Mutating a nanobody against a Peptoniphilus MpsC domain protein

Target, from a Peptoniphilus MpsC domain-containing protein: MNSIIKKEEIKAREISDELMYYFFSENIHTFSIYVTFYEDHFIISARGKTKTPPKSVDDLMFIMNSKRMSEVEDYYDGILGFGHTGSDYNILGTLIDEASVTFEDEILNFVIRRNF

Starting nanobody binder: QVQLVESGGGSVQAGGSLRLSCAASGQALSNLAAGWFRQAPGKEREGVAALSARLDVTYYADSVKGRFTVSLDNAKNTVYLQMNSLKPEDTALYYCAASDRKAVSFSGTKGYDYWGQGTQVTVSA

Predicted structure:
Amino acid sequence: MNSIIKKEEIKAREISDELMYYFFSENIHTFSIYVTFYEDHFIISARGKTKTPPKSVDDLMFIMNSKRMSEVEDYYDGILGFGHTGSDYNILGTLIDEASVTFEDEILNFVIRRNF
Amino acid sequence: QVQLVESGGGSVQAGGSLRLSCAASGQALSNLAAGWFRQAPGKEREGVAALSARLDVTYYADSVKGRFTVSLDNAKNTVYLQMNSLKPEDTALYYCAASDRKAVSFSGTKGYDYWGQGTQVTVSA
Repeated sequence: MNSIIKKEEIKAREISDELMYYFFSENIHTFSIYVTFYEDHFIISARGKTKTPPKSVDDLMFIMNSKRMSEVEDYYDGILGFGHTGSDYNILGTLIDEASVTFEDEILNFVIRRNF
Repeated sequence: QVQLVESGGGSVQAGGSLRLSCAASGQALSNLAAGWFRQAPGKEREGVAALSARLDVTYYADSVKGRFTVSLDNAKNTVYLQMNSLKPEDTALYYCAASDRKAVSFSGTKGYDYWGQGTQVTVSA
């Protein structure tokens, strides 16, 4: 099929893994990840149940604001495919173009956009 | 640079409705996160509602959910806040804000670099 789509499927898995890693690092064990592919981008919505927003959300938001670096992201594709411990979320910013965070009704919700 | 001008504030009785407008210039709001904040006397500025067209996301604070609606008119480059079933506790100075940052928390002020001057909403009992 479209080789761009196949490559982007790998990126969606890596982003989802980093988001799952984040939820687990904050002891959030009830969550969902919803992925939608469009013609020229995909969106991931990750929703985790928690009583209060973790303080670490600020650190994650800072990291997600780092520049996307497609050359670096491709270099590590398929070799590691893992998240990091603690505050090692820096690969997430290199993979995404846009994100938002909300907290409402005991749900922490991230929405992430990546353009092909 | 983005410039934001709010309008539509005023006085209304409890149960009434108002629509606030925020006209933007400099950049298209369809490429930004945009939202409404408010500050009552003696209180900190708080998030009310926000949206991102690119993420297809809207946010509402718990206190306004079901009563307020945020929307975007791309042709006019204007974000609206439709406020229904207004209560005296909604009385505040309402601000429009926008962000061109990659990642934004919709409820917090930190990610918003562009602010309007505010428009007053007063709800009498």

The site comprises the target's strand from D97 to E104, neighbouring strand residues V111 and R113, and a helix bearing M61, M64 and N65. The binder's CDR3 loop pairs with the first strand, while CDR2 lies across the sheet. Numbering is sequential along each chain, not an antibody scheme.

All structures and outcomes here are a model's predictions, unverified by experiment. Mutations are in the binder, and each variant is compared with the baseline, the best design so far.

1. Would F106Y in CDR3 likely compromise the binder's hold? Result: Yes, the predicted hold weakens. Both rings rest on target S100 and T102, with a backbone hydrogen bond to V101. The added hydroxyl finds no partner, which may make it costly to accommodate.

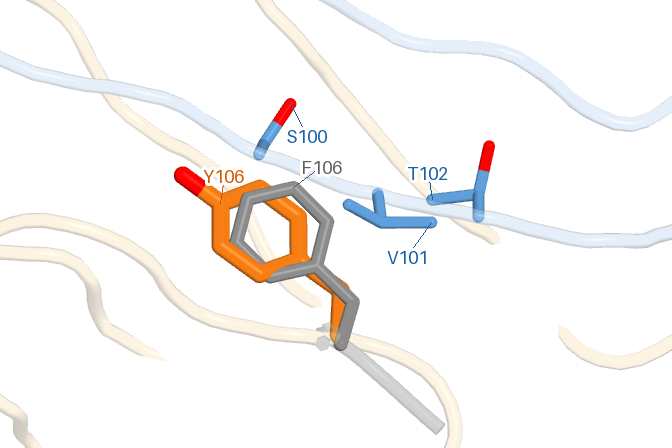
F106Y beside target S100, V101 and T102, with the old side chain gray, the new one orange and target residues blue. Dashes in these pictures mark polar contacts in a single prediction; the text goes by what most predictions agree on, which may be fewer bonds.

2. Do V57Y in CDR2 and K102S and A103V in CDR3 leave binding unchanged? Result: No, predicted binding falls sharply, and no reliable pose emerges. Binder V57 lay against target V111, A103 sat by target M64, and K102 hydrogen-bonded to the backbone of target S66, G93 and I96. Serine probably cannot match lysine's reach, though any of the three mutations could be responsible.

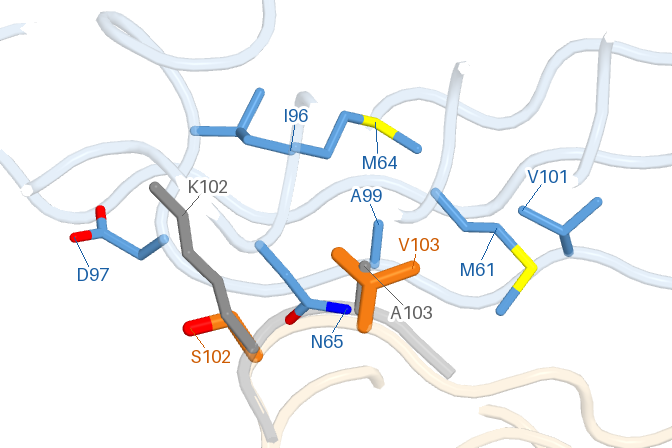
K102S and A103V near target M64, N65, I96 and D97.

3. Would F106L make the binder bind any differently? Result: Yes, more strongly in the model, and it becomes the baseline. Leucine keeps phenylalanine's contacts with target S100, V101 and T102. A smaller hydrophobic side chain may fit this strand surface better than a ring.

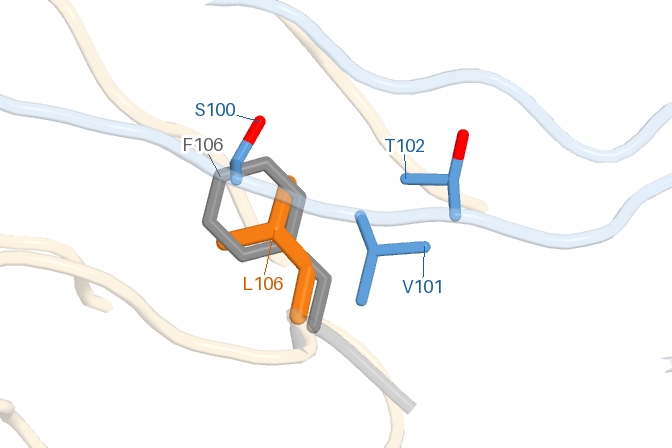
F106L beside target S100, V101 and T102.

4. Does A103L damage binding? Result: It does; predicted binding suffers. Leucine extends alanine's contacts with target M64 and A99 to L60, M61, S100 and V101. However, binder K102 loses its packing against target N65 and its bond to S66, suggesting that the bulk displaces the loop.

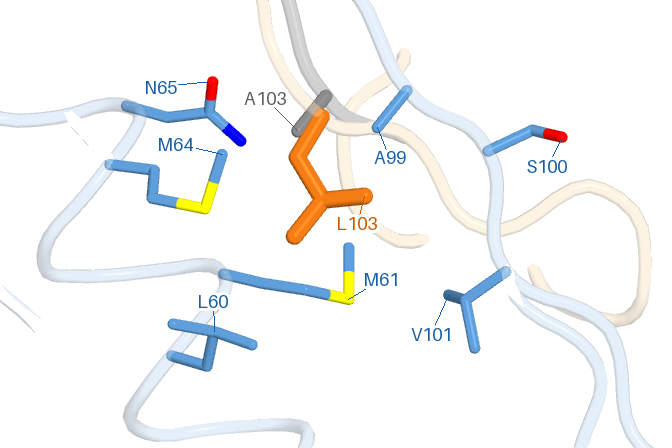
A103L among target L60, M61, M64, A99 and V101.

5. Would S52N and Y59F in CDR2, with A103S, likely loosen the hold? Result: Yes, the model expects a looser hold. Binder N52 gains hydrogen bonds to target E98 and S100, and S103 gains one to the backbone of target M64. But F59 only grazes target T102 and E104, where tyrosine packed, and binder R54 loses its backbone bond to target R113. These losses may outweigh the gains.

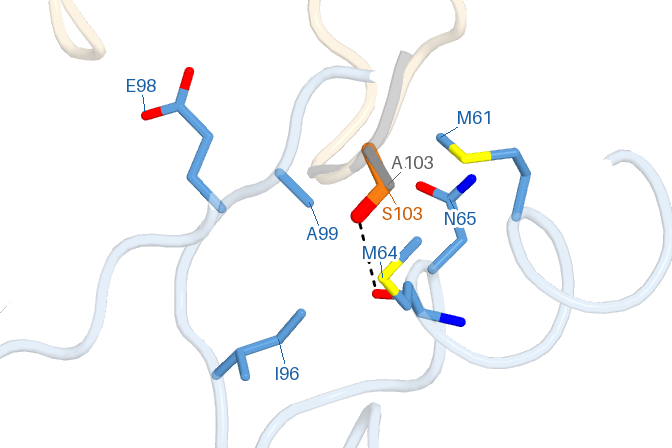
A103S near target M64, N65 and A99.

6. Does S105L in CDR3 leave binding unchanged? Result: No, predicted binding rises greatly, and this becomes the baseline. Serine hardly reached target M61 and V101, whereas leucine packs against both. Covering this hydrophobic patch between helix and strand probably outweighs a few contacts lost elsewhere.

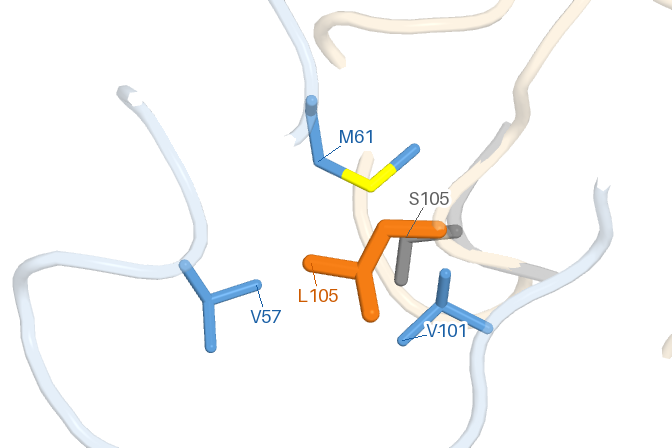
S105L beside target V57, M61 and V101.

7. Would Y59W, with R101N and A103E in CDR3, alter binding? Result: Yes, it is predicted to be far weaker, with no dependable pose. Binder Y59 lay on target T102 and E104, while R101 only brushed target N65. Glutamate may be too large and charged for alanine's place beside target M64, but its effect is not isolated.

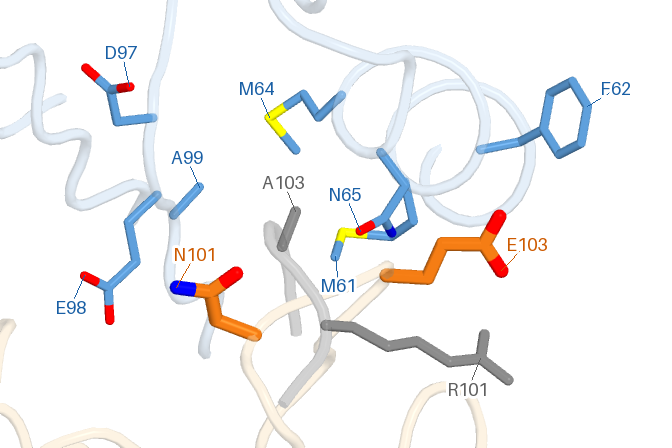
A103E and R101N, laid onto the earlier design's pose, near target M61, M64, N65 and E98.

8. Does the reversion L106F harm binding? Result: It does; predicted binding suffers badly. Contacts with target S100, V101 and T102 persist, but binder V57 no longer rests on target S100. The ring may disturb nearby packing, consistent with the earlier preference for leucine.

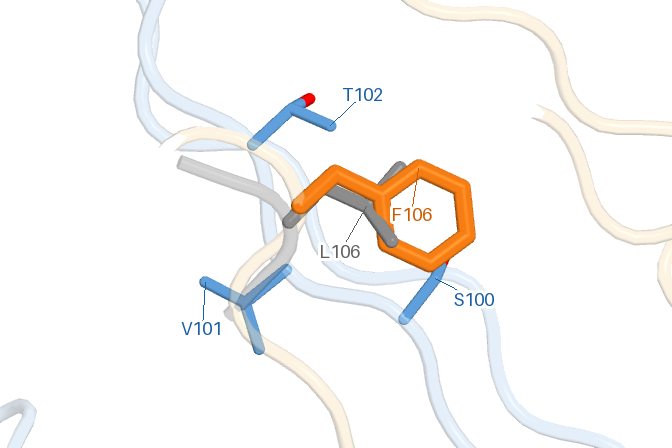
L106F beside target S100, V101 and T102.

9. Would R54G in CDR2 likely compromise the hold? Result: Unlikely; the predicted hold stays about the same, and the baseline stands. Glycine gives up arginine's packing and salt bridge with target E98, but also removes a positive charge near target R113. The two effects may cancel.

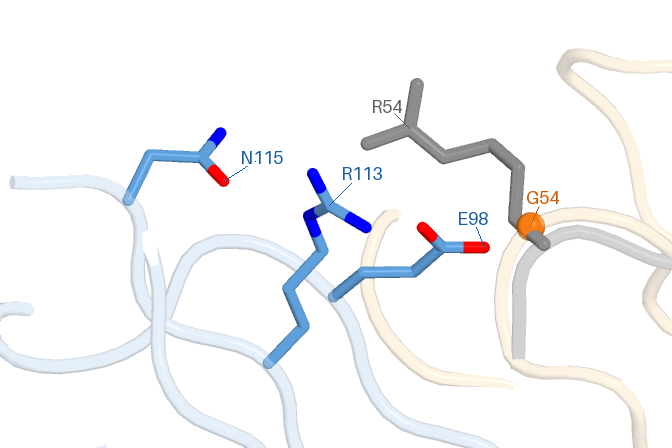
R54G near target E98, R113 and N115.

10. Do L55F in CDR2, R101Q and L105Y leave binding unchanged? Result: No, computed binding drops steeply. Binder F55 adds target I43 and I112 to leucine's contacts, Q101 hydrogen-bonds to target N65, and Y105 spreads to target V57, T102 and F103. Yet binder V57 and L106 both lose their packing on target S100, so the rings may be wedging the surfaces apart.

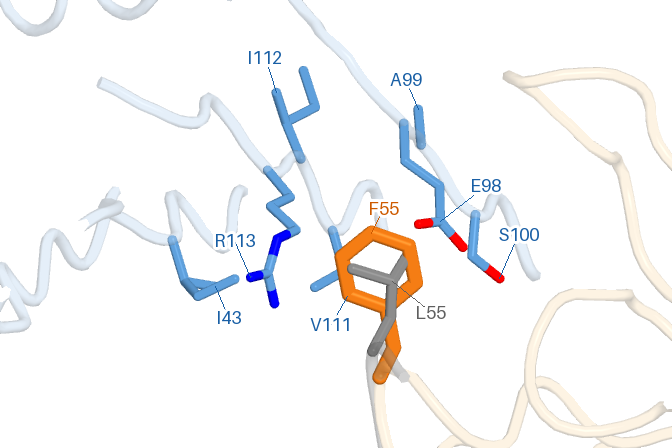
L55F among target I43, S100, V111, I112 and R113.

11. Would G111S in CDR3 make the binder bind differently? Result: No, essentially no differently in the model, so the baseline stays. Glycine had no steady contact, and serine only skims target M61. Binder L106 loses its packing on target S100 at little apparent cost.

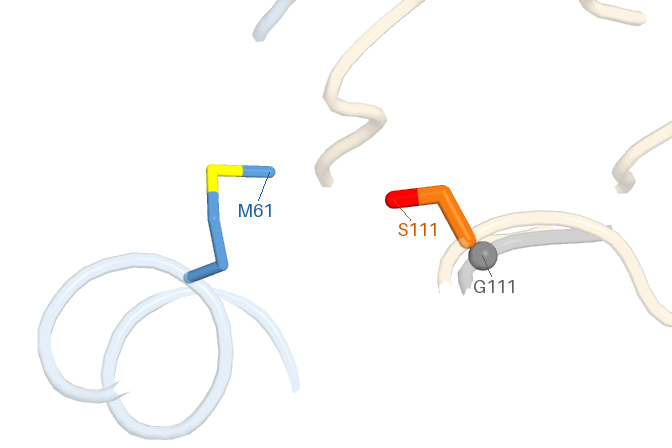
G111S near target M61.

12. Does D113N in CDR3 damage binding? Result: It does; predicted binding declines. Neither side chain steadily touches the target, and binder K102 even regains contact with target M64. The contacts do not explain this loss.

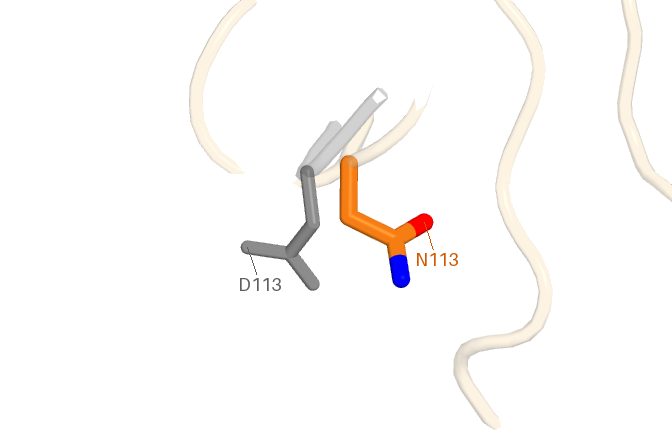
D113N, with no target residue close enough to draw.

13. Would T58S and Y59F in CDR2, with A103L, likely weaken the hold? Result: Yes, severely by prediction, and the model finds no convincing pose. Binder T58 grazed target T102 and E104, while Y59 packed against them. Leucine at 103 was already unfavorable alone and may again crowd the space beside target M64.

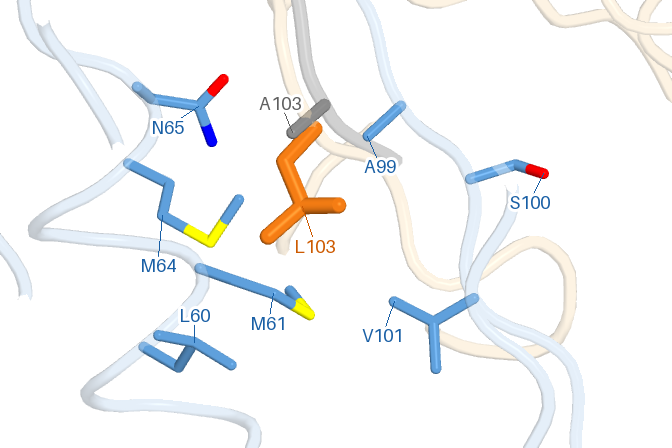
A103L among target L60, M61, M64, A99 and V101.

14. Do L55F, T58S and the CDR3 mutation V104I leave binding unchanged? Result: No, modelled binding goes far down. Binder F55 again reaches target I43, and S58 remains peripheral. I104 keeps valine's backbone bonds to target A99 and V101 and adds packing on S100. Meanwhile, binder V57 loses target S100 and V111, and L106 loses target S100, possibly through crowding.

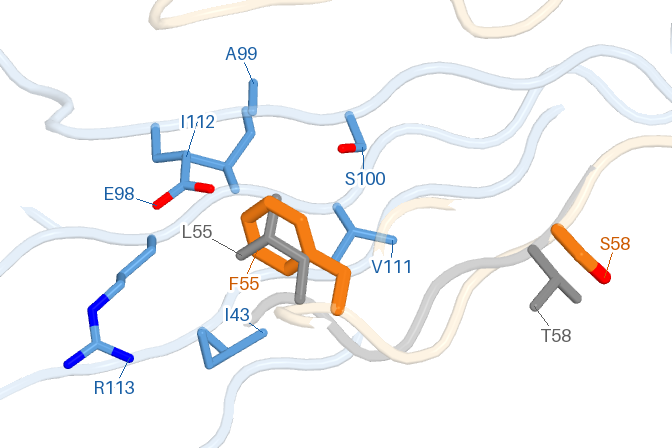
L55F and T58S, with target I43, S100, V111 and R113.

15. Would T58H, Y59W and R101G change how the binder binds? Result: Yes, it is expected to bind much more weakly. Binder H58 loses threonine's light contacts, W59 keeps target T102 but loses E104, and G101 brushes target N65 as arginine did. Binder V57 also slips off target S100. Poorer CDR2 packing may contribute.

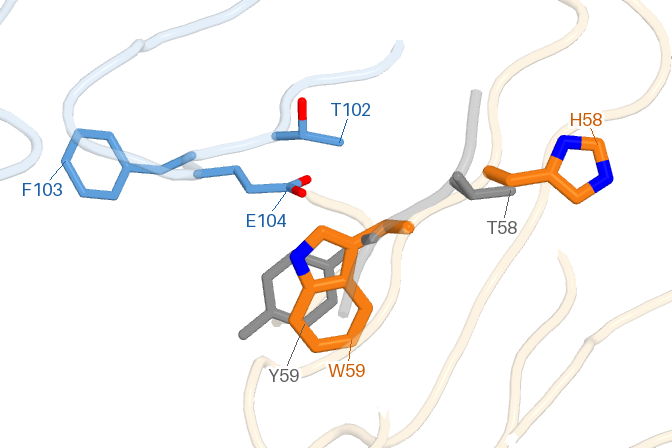
Y59W and T58H near target T102, F103 and E104.

16. Do S107G, G108S and G111S in CDR3 damage binding? Result: They don't; predicted binding improves, giving a new baseline. Binder positions 107 and 108 make no steady contact before or after, and S111 skims target M61. Binder S52 gains a hydrogen bond to target S100. Since G111S alone changed little, moving the flexible glycine may help the loop settle.

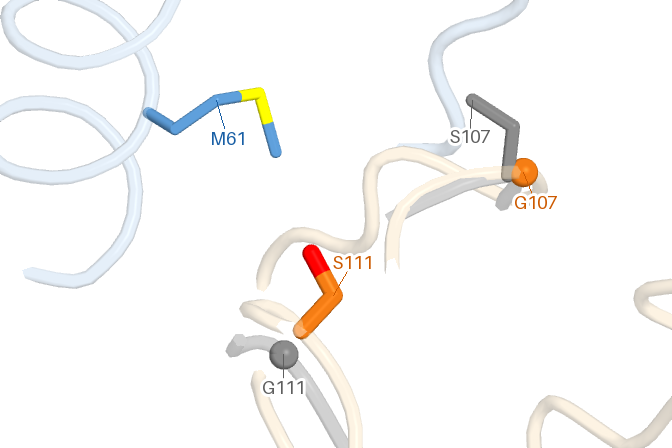
G111S and S107G, with target M61.

17. Would K102S, V104P and L106D likely compromise the hold? Result: Yes, the predicted hold is far weaker, with no trustworthy pose. Serine lacks lysine's reach to target S66, G93 and I96. Proline has no backbone NH for pairing with the target strand, and aspartate puts charge where leucine covered target S100 and T102. Each could contribute.

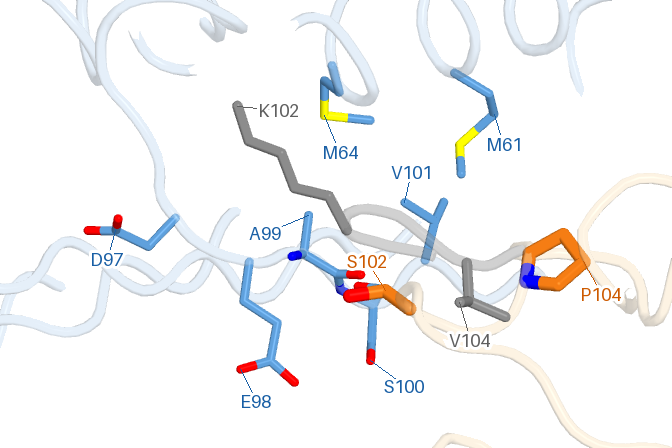
K102S and V104P, laid onto the earlier design's pose, near target M64, D97, A99 and V101.

The best design is variant 16, carrying S105L, F106L, S107G, G108S and G111S. It has a confidently modelled interface and is predicted to bind far better than the start.

Final sequence: QVQLVESGGGSVQAGGSLRLSCAASGQALSNLAAGWFRQAPGKEREGVAALSARLDVTYYADSVKGRFTVSLDNAKNTVYLQMNSLKPEDTALYYCAASDRKAVLLGSTKSYDYWGQGTQVTVSA

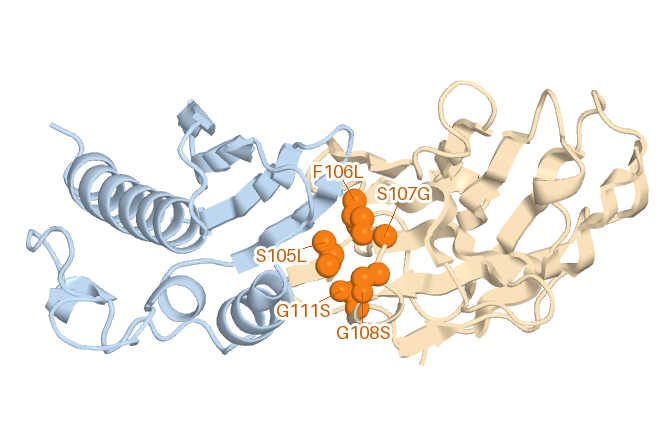
The final complex, with the target pale blue, the binder pale orange and side chains that differ from the start as orange spheres.

For this target, the predictions favor a CDR3 that pairs its backbone with target A99 and V101 through binder positions 102, 104 and 106. They favor leucine at 105 to cover target M61 and V101, leucine at 106 over target S100 and T102, and a small alanine at 103 beside target M64. Binder D113 is also preferred to asparagine, for unclear reasons.

Binder K102 reaches the target backbone at S66, G93 and I96, while L55, V57 and Y59 cover the sheet. These look worth keeping, though they were changed only in combinations. The salt bridge from binder R54 appears dispensable.

The predictions argue against aromatic rings at binder position 106 and bulk at 103, and less certainly against rings at 55 or 105 and charge or proline in the paired stretch at 103 to 106. Moderate hydrophobic side chains that preserve their neighbours' packing fare better than larger ones that simply touch more of the target.